Q: The target is an XRE-family helix-turn-helix DNA-binding transcriptional regulator from Flavobacterium terrigena: MFTCKTNIKINIDIMSIDLQEIELYQKLIGLKVKELRVARNMSQNDLAFLCELDKQSISRIERGKTNITLKTSLILSKAFNVKIYDFYNIDVK

The starting binder is a nanobody, numbered sequentially: QVQLQESGGGLVQPGGSLRLSCAASGSPISKYFLGWYRQPPGKQREWVATIHPDGSTNYADSVKGRFAISRDNAKNTVYLQMNDLKPEDTAVYYCNANFRRRISWGQGTQVTVSS

In silico complex, binder last:
Amino acid sequence: MFTCKTNIKINIDIMSIDLQEIELYQKLIGLKVKELRVARNMSQNDLAFLCELDKQSISRIERGKTNITLKTSLILSKAFNVKIYDFYNIDVK
Amino acid sequence: QVQLQESGGGLVQPGGSLRLSCAASGSPISKYFLGWYRQPPGKQREWVATIHPDGSTNYADSVKGRFAISRDNAKNTVYLQMNDLKPEDTAVYYCNANFRRRISWGQGTQVTVSS
Repeated sequence: MFTCKTNIKINIDIMSIDLQEIELYQKLIGLKVKELRVARNMSQNDLAFLCELDKQSISRIERGKTNITLKTSLILSKAFNVKIYDFYNIDVK
Repeated sequence: QVQLQESGGGLVQPGGSLRLSCAASGSPISKYFLGWYRQPPGKQREWVATIHPDGSTNYADSVKGRFAISRDNAKNTVYLQMNDLKPEDTAVYYCNANFRRRISWGQGTQVTVSS
């Protein structure tokens, strides 16, 4: 393990999106949605009702199993009265 | 669509109490998620309290134990009882009604907590 192999590995990582990173952000956004819902004493059904989404969609979002669309992000932001960027203002460190 | 008008704001000393009212017209409030939000000077609007159609309530941590949301469906009015007020509670208070993406806001009422 010397620098040559490490440099090649670093170069590849810079040029591509890590699948693990995508999954991490989906999970963190889902946790934020759940946090906002629970803080407001809403069930998943309550949030689904307010957003005109089905409960299963809310569940998948909260579990980090879906890449939410811009439309869905906006609908959620209005239901919670937060800015859309609040779902993406995440410190991953 | 429901129209909302807040009242009851004013100047109060720290430790004091105020009761805000939000009169609704155009629709019965019984089926709505109703809430209070506030906007402190120079800050974004923040959630304070919600009352659900089934009567259950929840509060922001900063106001738990001091504020109480309630509603009177017969008068079509939602209330916020604010006790043990602190300078950091100074804000414009807005009531909000939410039903299936239909969101209504009041005009706001100023609450100032100052010695």

All structures and binding effects here are computed, not measured.

If S56R is made in the binder, is binding predicted to suffer?

A: No, it is predicted to improve. In CDR2, serine only grazes target N41. Arginine hydrogen-bonds to that residue's backbone and forms a salt bridge with target D46, while binder R45 gains a hydrogen bond to target N81. Which addition matters is unclear. S56R becomes the incumbent.

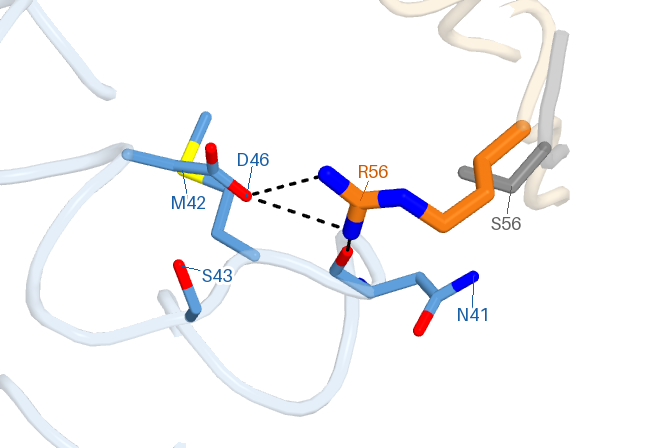
S56R beside target N41, M42, S43 and D46, with the old side chain gray, the new one orange and target residues blue. Each close-up shows one of several predicted models, with close polar atoms joined by dashes; the text goes by what most predictions agree on, which may be fewer bonds.

Q: Tell me whether the R56L variant gains or loses predicted affinity.

A: It loses affinity. Leucine gives up both polar links and only brushes target N41, and binder F33 and R45 lose contacts too. A bulky hydrophobic group may suit this polar patch poorly. Arginine stays.

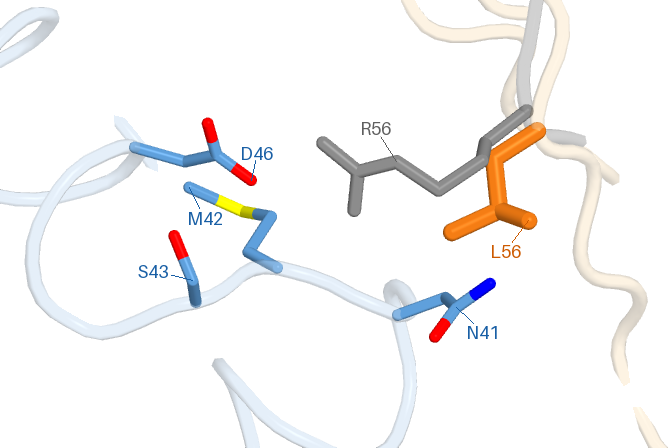
R56L beside target N41, M42, S43 and D46.

Q: With F33I, does the modelled binder become less sticky?

A: Yes, far less. This CDR1 phenylalanine rests against target D46, F49 and L50, and with isoleucine no reliable complex emerges. A branched chain probably cannot replace the broad, flat ring.

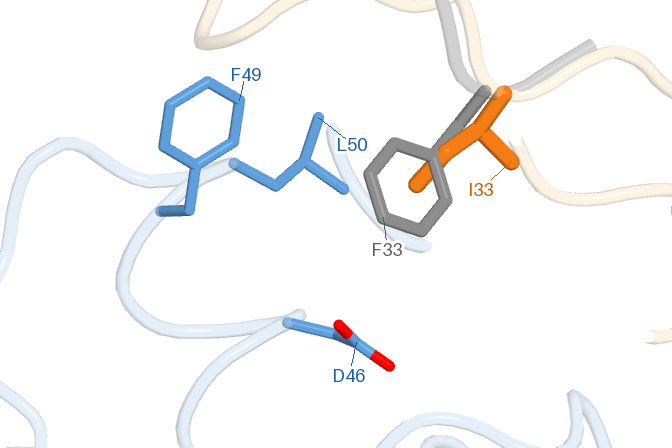
F33I beside target D46, F49 and L50.

Q: If the binder carries H52E, is binding expected to strengthen?

A: No, it is expected to weaken. The CDR2 histidine hydrogen-bonds to the backbone of target R40 and N41 and touches M42. Glutamate leaves the binding mode uncertain, perhaps because it cannot donate hydrogen bonds to backbone carbonyls.

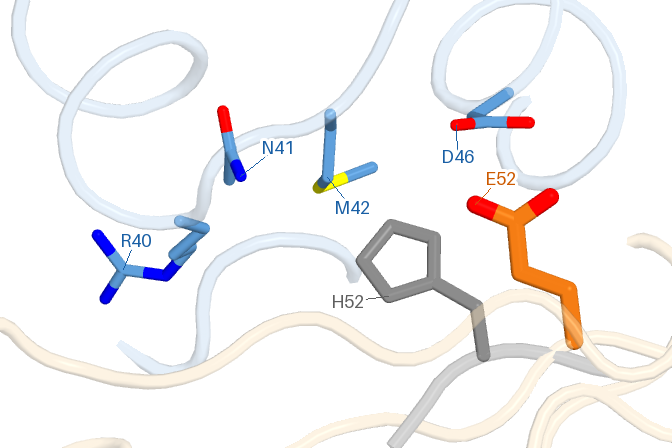
H52E beside target R40, N41, M42 and D46.

Q: Does F33A give the target a stronger predicted partner than the incumbent?

A: No, a weaker one, with no dependable placement. Alanine removes the ring that covers target D46, F49 and L50. Both replacements suggest that hydrophobicity alone is insufficient here.

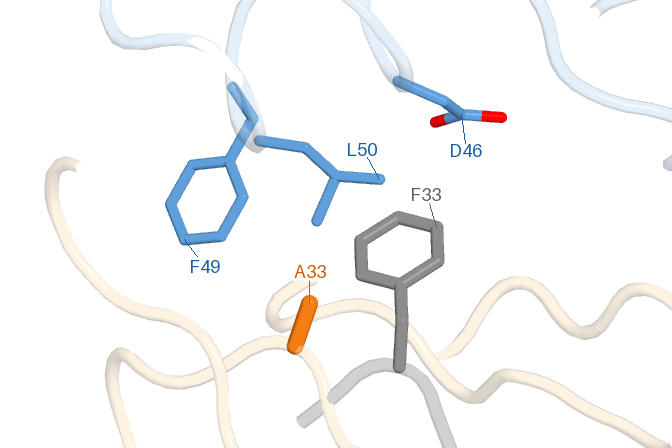
F33A beside target D46, F49 and L50.

Q: Would R56G hurt binding in the model?

A: Yes, it would. Glycine has no side chain to reach target N41 or D46, and the complex is no longer confidently predicted. Extra flexibility in CDR2 may contribute.

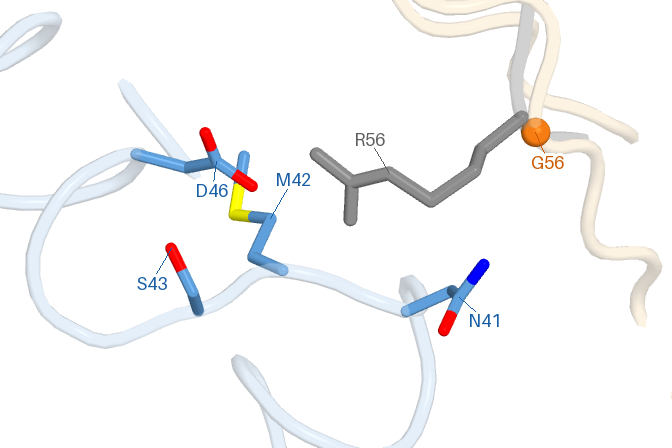
R56G beside target N41, M42, S43 and D46.

Q: Does R100E gain or lose computed affinity?

A: It loses a great deal. The CDR3 arginine lies against target F49 and E52, whereas glutamate yields no trustworthy arrangement. Repulsion from the acidic E52 is a plausible cause.

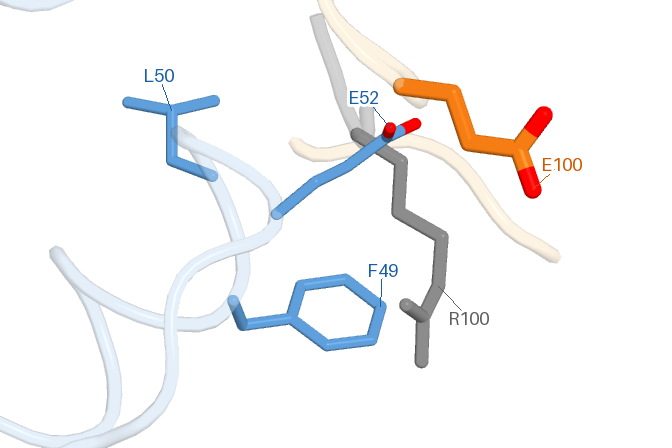
R100E beside target F49, L50 and E52.

Q: Is the F99D variant predicted to be less sticky?

A: Yes, much less. Binder F99, in CDR3, meets the ring of target F49, and with aspartate the docking becomes uncertain. A short, charged group is probably a poor partner for that aromatic surface.

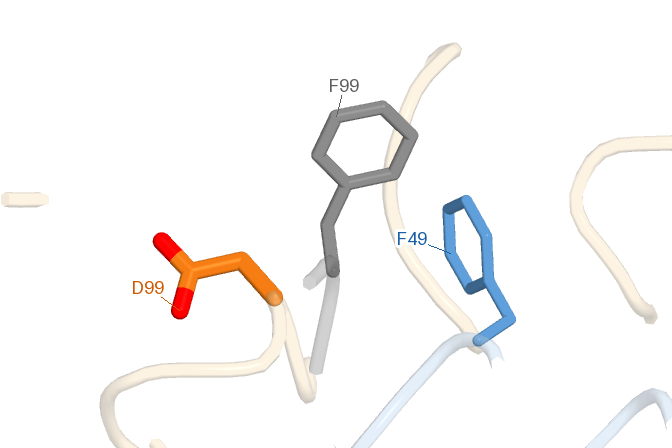
F99D beside target F49.

Q: With N98Q, would predicted binding get stronger?

A: Yes, it would. The CDR3 asparagine sits against target L50, while the longer glutamine lightly touches L50, K78 and A79. Binder R101 trades its salt bridge with target E52 for a backbone hydrogen bond. These shifts do not clearly explain the gain. N98Q joins S56R in the incumbent.

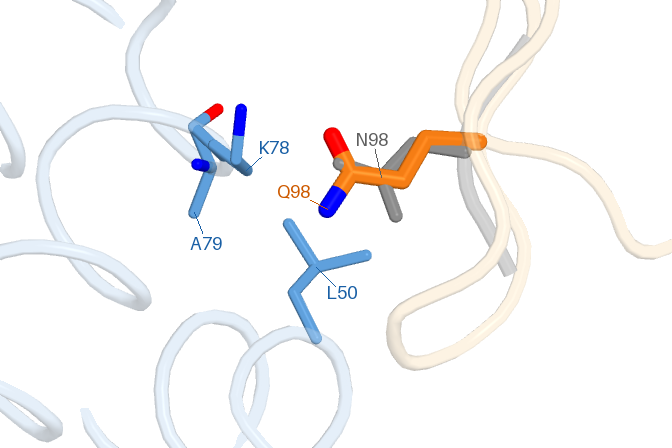
N98Q beside target L50, K78 and A79.

Q: Does N58L make a stronger modelled partner than that incumbent?

A: No, a weaker one. Leucine keeps this CDR2 position against target R40 and N41 but cannot make asparagine's hydrogen bond to the A39 backbone. Binder W47 also leaves target A39 and R40, and binder Q44 loses its bond to target Y85. The amide may help seat the neighboring framework.

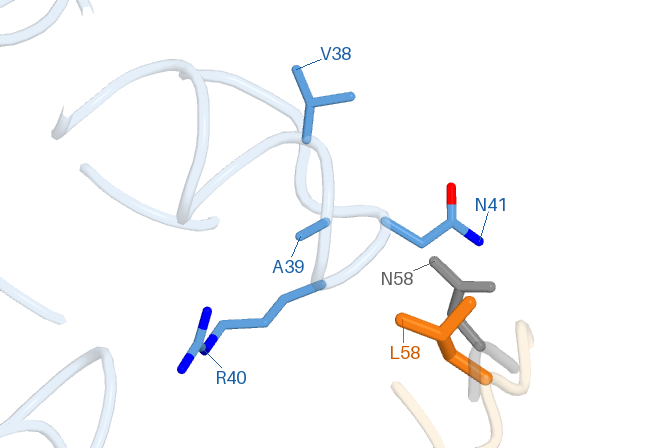
N58L beside target V38, A39, R40 and N41.

Q: If R101K is made, is binding expected to suffer?

A: No, it should hold roughly steady. In CDR3, lysine keeps the backbone-to-backbone hydrogen bond with target L50 and contact with C51 and E52. It drops hydrogen bonds to C51 and E52 and contact with I75, but avoids arginine's closeness to the positive target K71. These effects may cancel, and arginine stays.

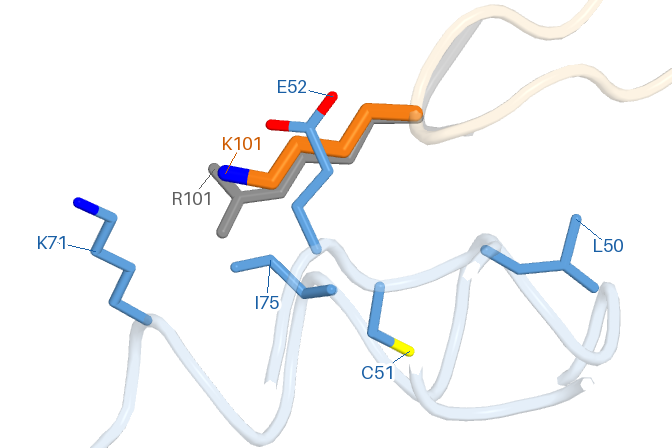
R101K beside target L50, C51, E52, K71 and I75.

Q: Does predicted affinity rise or fall with F99L?

A: It falls. Leucine still touches target F49, but binder H52 loses its hydrogen bond to the target N41 backbone. An aromatic ring may position the binder better than an aliphatic chain does.

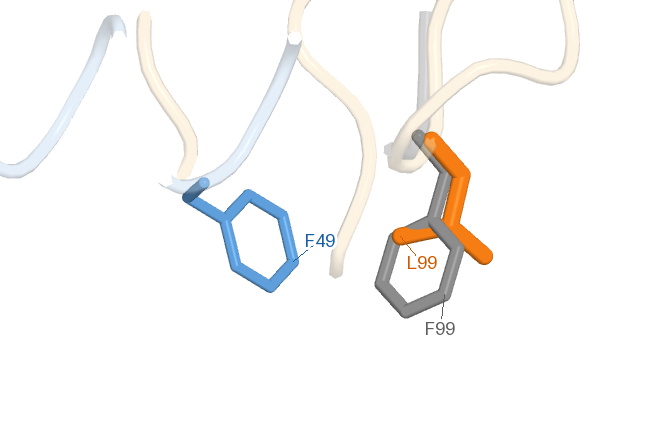
F99L beside target F49.

Q: And does F99K make the modelled binder less sticky?

A: Yes, less sticky. Lysine also reaches target F49, and binder R101 regains its salt bridge with target E52 in place of the backbone bond. All three replacements fall short, suggesting that ring against ring is the better fit.

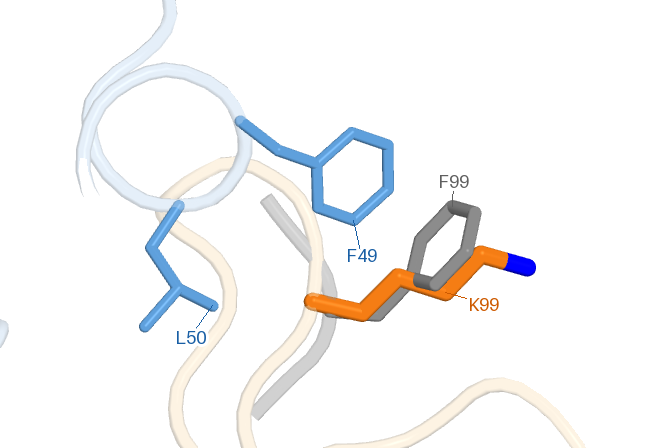
F99K beside target F49 and L50.

Q: If the binder carries R56A, does computed binding strengthen?

A: No, it stays about the same. Alanine only grazes target N41, losing the hydrogen bond there and the salt bridge with D46. Meanwhile binder H52 gains contact with target N41, and binder R100 pairs with target E52. Arginine stays, but its links appear dispensable, at least with Q98 present. The contacts do not fully explain why alanine is tolerated when leucine and glycine are not.

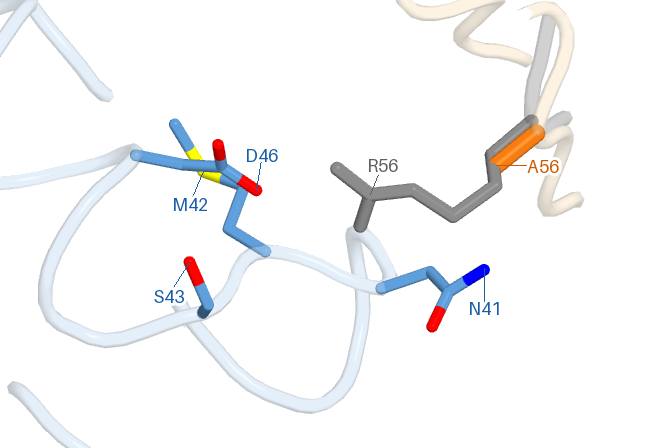
R56A beside target N41, M42, S43 and D46.

Q: Is R100L a stronger predicted partner than the incumbent?

A: No, a roughly equivalent one. Leucine lies against target F49 and E52 just as arginine does, so packing seems to matter more than positive charge. The mutation is not kept.

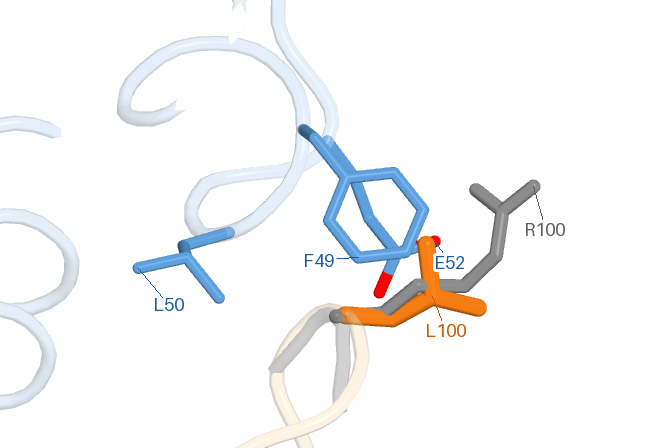
R100L beside target F49, L50 and E52.

Q: Would T57Y harm predicted binding?

A: No, it would improve it greatly. Threonine scarcely reaches target N41, whereas with tyrosine this CDR2 position makes a backbone hydrogen bond to it. Binder T50 gains a bond to the target R40 backbone, R56 settles against target N41, and N58 shifts its packing from target N41 to A39. Binder R101 loses its backbone bond to target E52. The benefit may come from reseating CDR2, since the ring shows no packing of its own on the target. T57Y enters the incumbent.

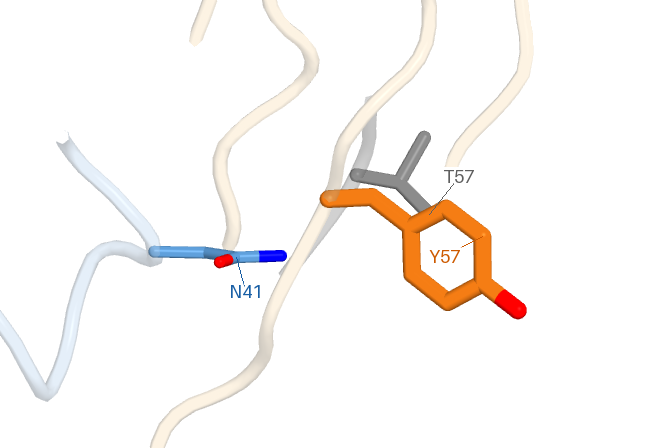
T57Y beside target N41.

Q: Does the R100W variant gain or lose modelled affinity?

A: It loses heavily. Tryptophan still touches target F49 and E52, but binder F33 loses contact with target F49, and binder T50 and R101 lose their hydrogen bonds to the backbone of target R40 and C51, respectively. The large, rigid ring probably pushes the interface out of alignment.

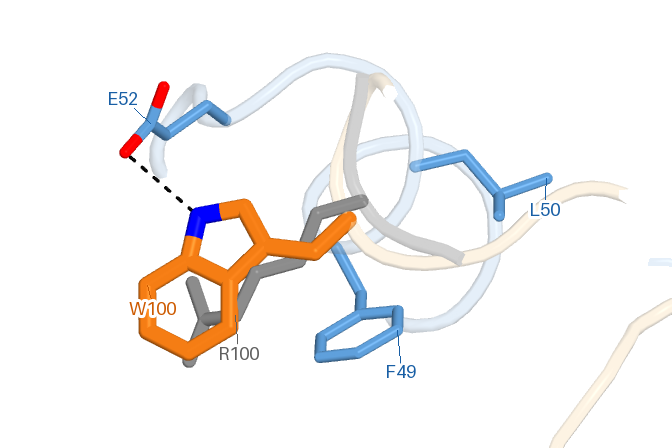
R100W beside target F49, L50 and E52.

Q: With T50K, is the binder expected to become less sticky?

A: Yes, less sticky. Lysine at this CDR2 position contacts target R40 and M42 but forfeits threonine's hydrogen bond to the R40 backbone. Binder H52 and Q98 gain some packing, while R101 loses a salt bridge to target E52 seen in the current incumbent. A short hydroxyl side chain seems to fit better than a long, positive one.

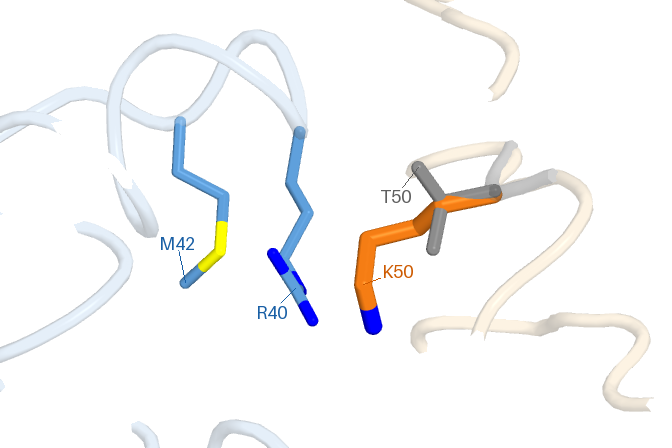
T50K beside target R40 and M42.

Q: Which design is best overall?

A: The one with S56R+T57Y+N98Q, which has a confident interface and is predicted to bind far better than the start: QVQLQESGGGLVQPGGSLRLSCAASGSPISKYFLGWYRQPPGKQREWVATIHPDGRYNYADSVKGRFAISRDNAKNTVYLQMNDLKPEDTAVYYCNAQFRRRISWGQGTQVTVSS

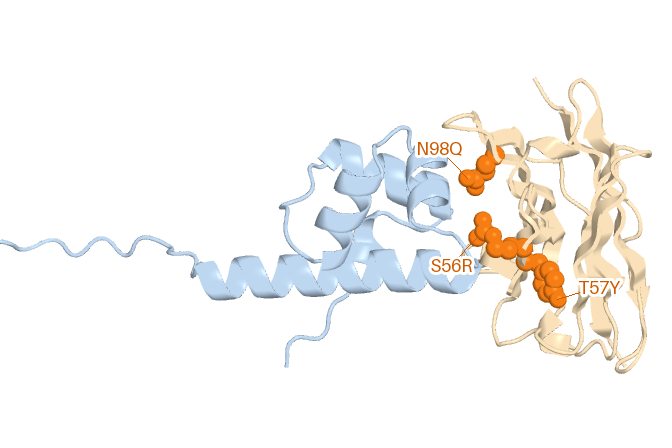
The final complex, with the target pale blue, the binder pale orange and the side chains changed by S56R+T57Y+N98Q as orange spheres.

Q: What does this target want from a binder?

A: The predictions favor phenylalanine at binder positions 33 and 99, against the target surface around F49. Every replacement tested at either position lowers predicted affinity.

They also favor hydrogen bonds to the target backbone from A39 to N41, supplied by binder T50, H52 and N58, with tyrosine at 57 apparently helping to seat that loop. Glutamine is preferred to asparagine at binder 98, and in the final model it bonds to the target A79 backbone. Binder framework residues Y37, Q44, R45, W47 and W105 add contacts, but their preferences are untested.

There is some latitude in the binder: arginine or alanine at 56, arginine or leucine at 100, and arginine or lysine at 101. The predictions argue against acids at 52, 99 and 100, tryptophan at 100, lysine at 50, leucine at 56 or 58, and glycine at 56.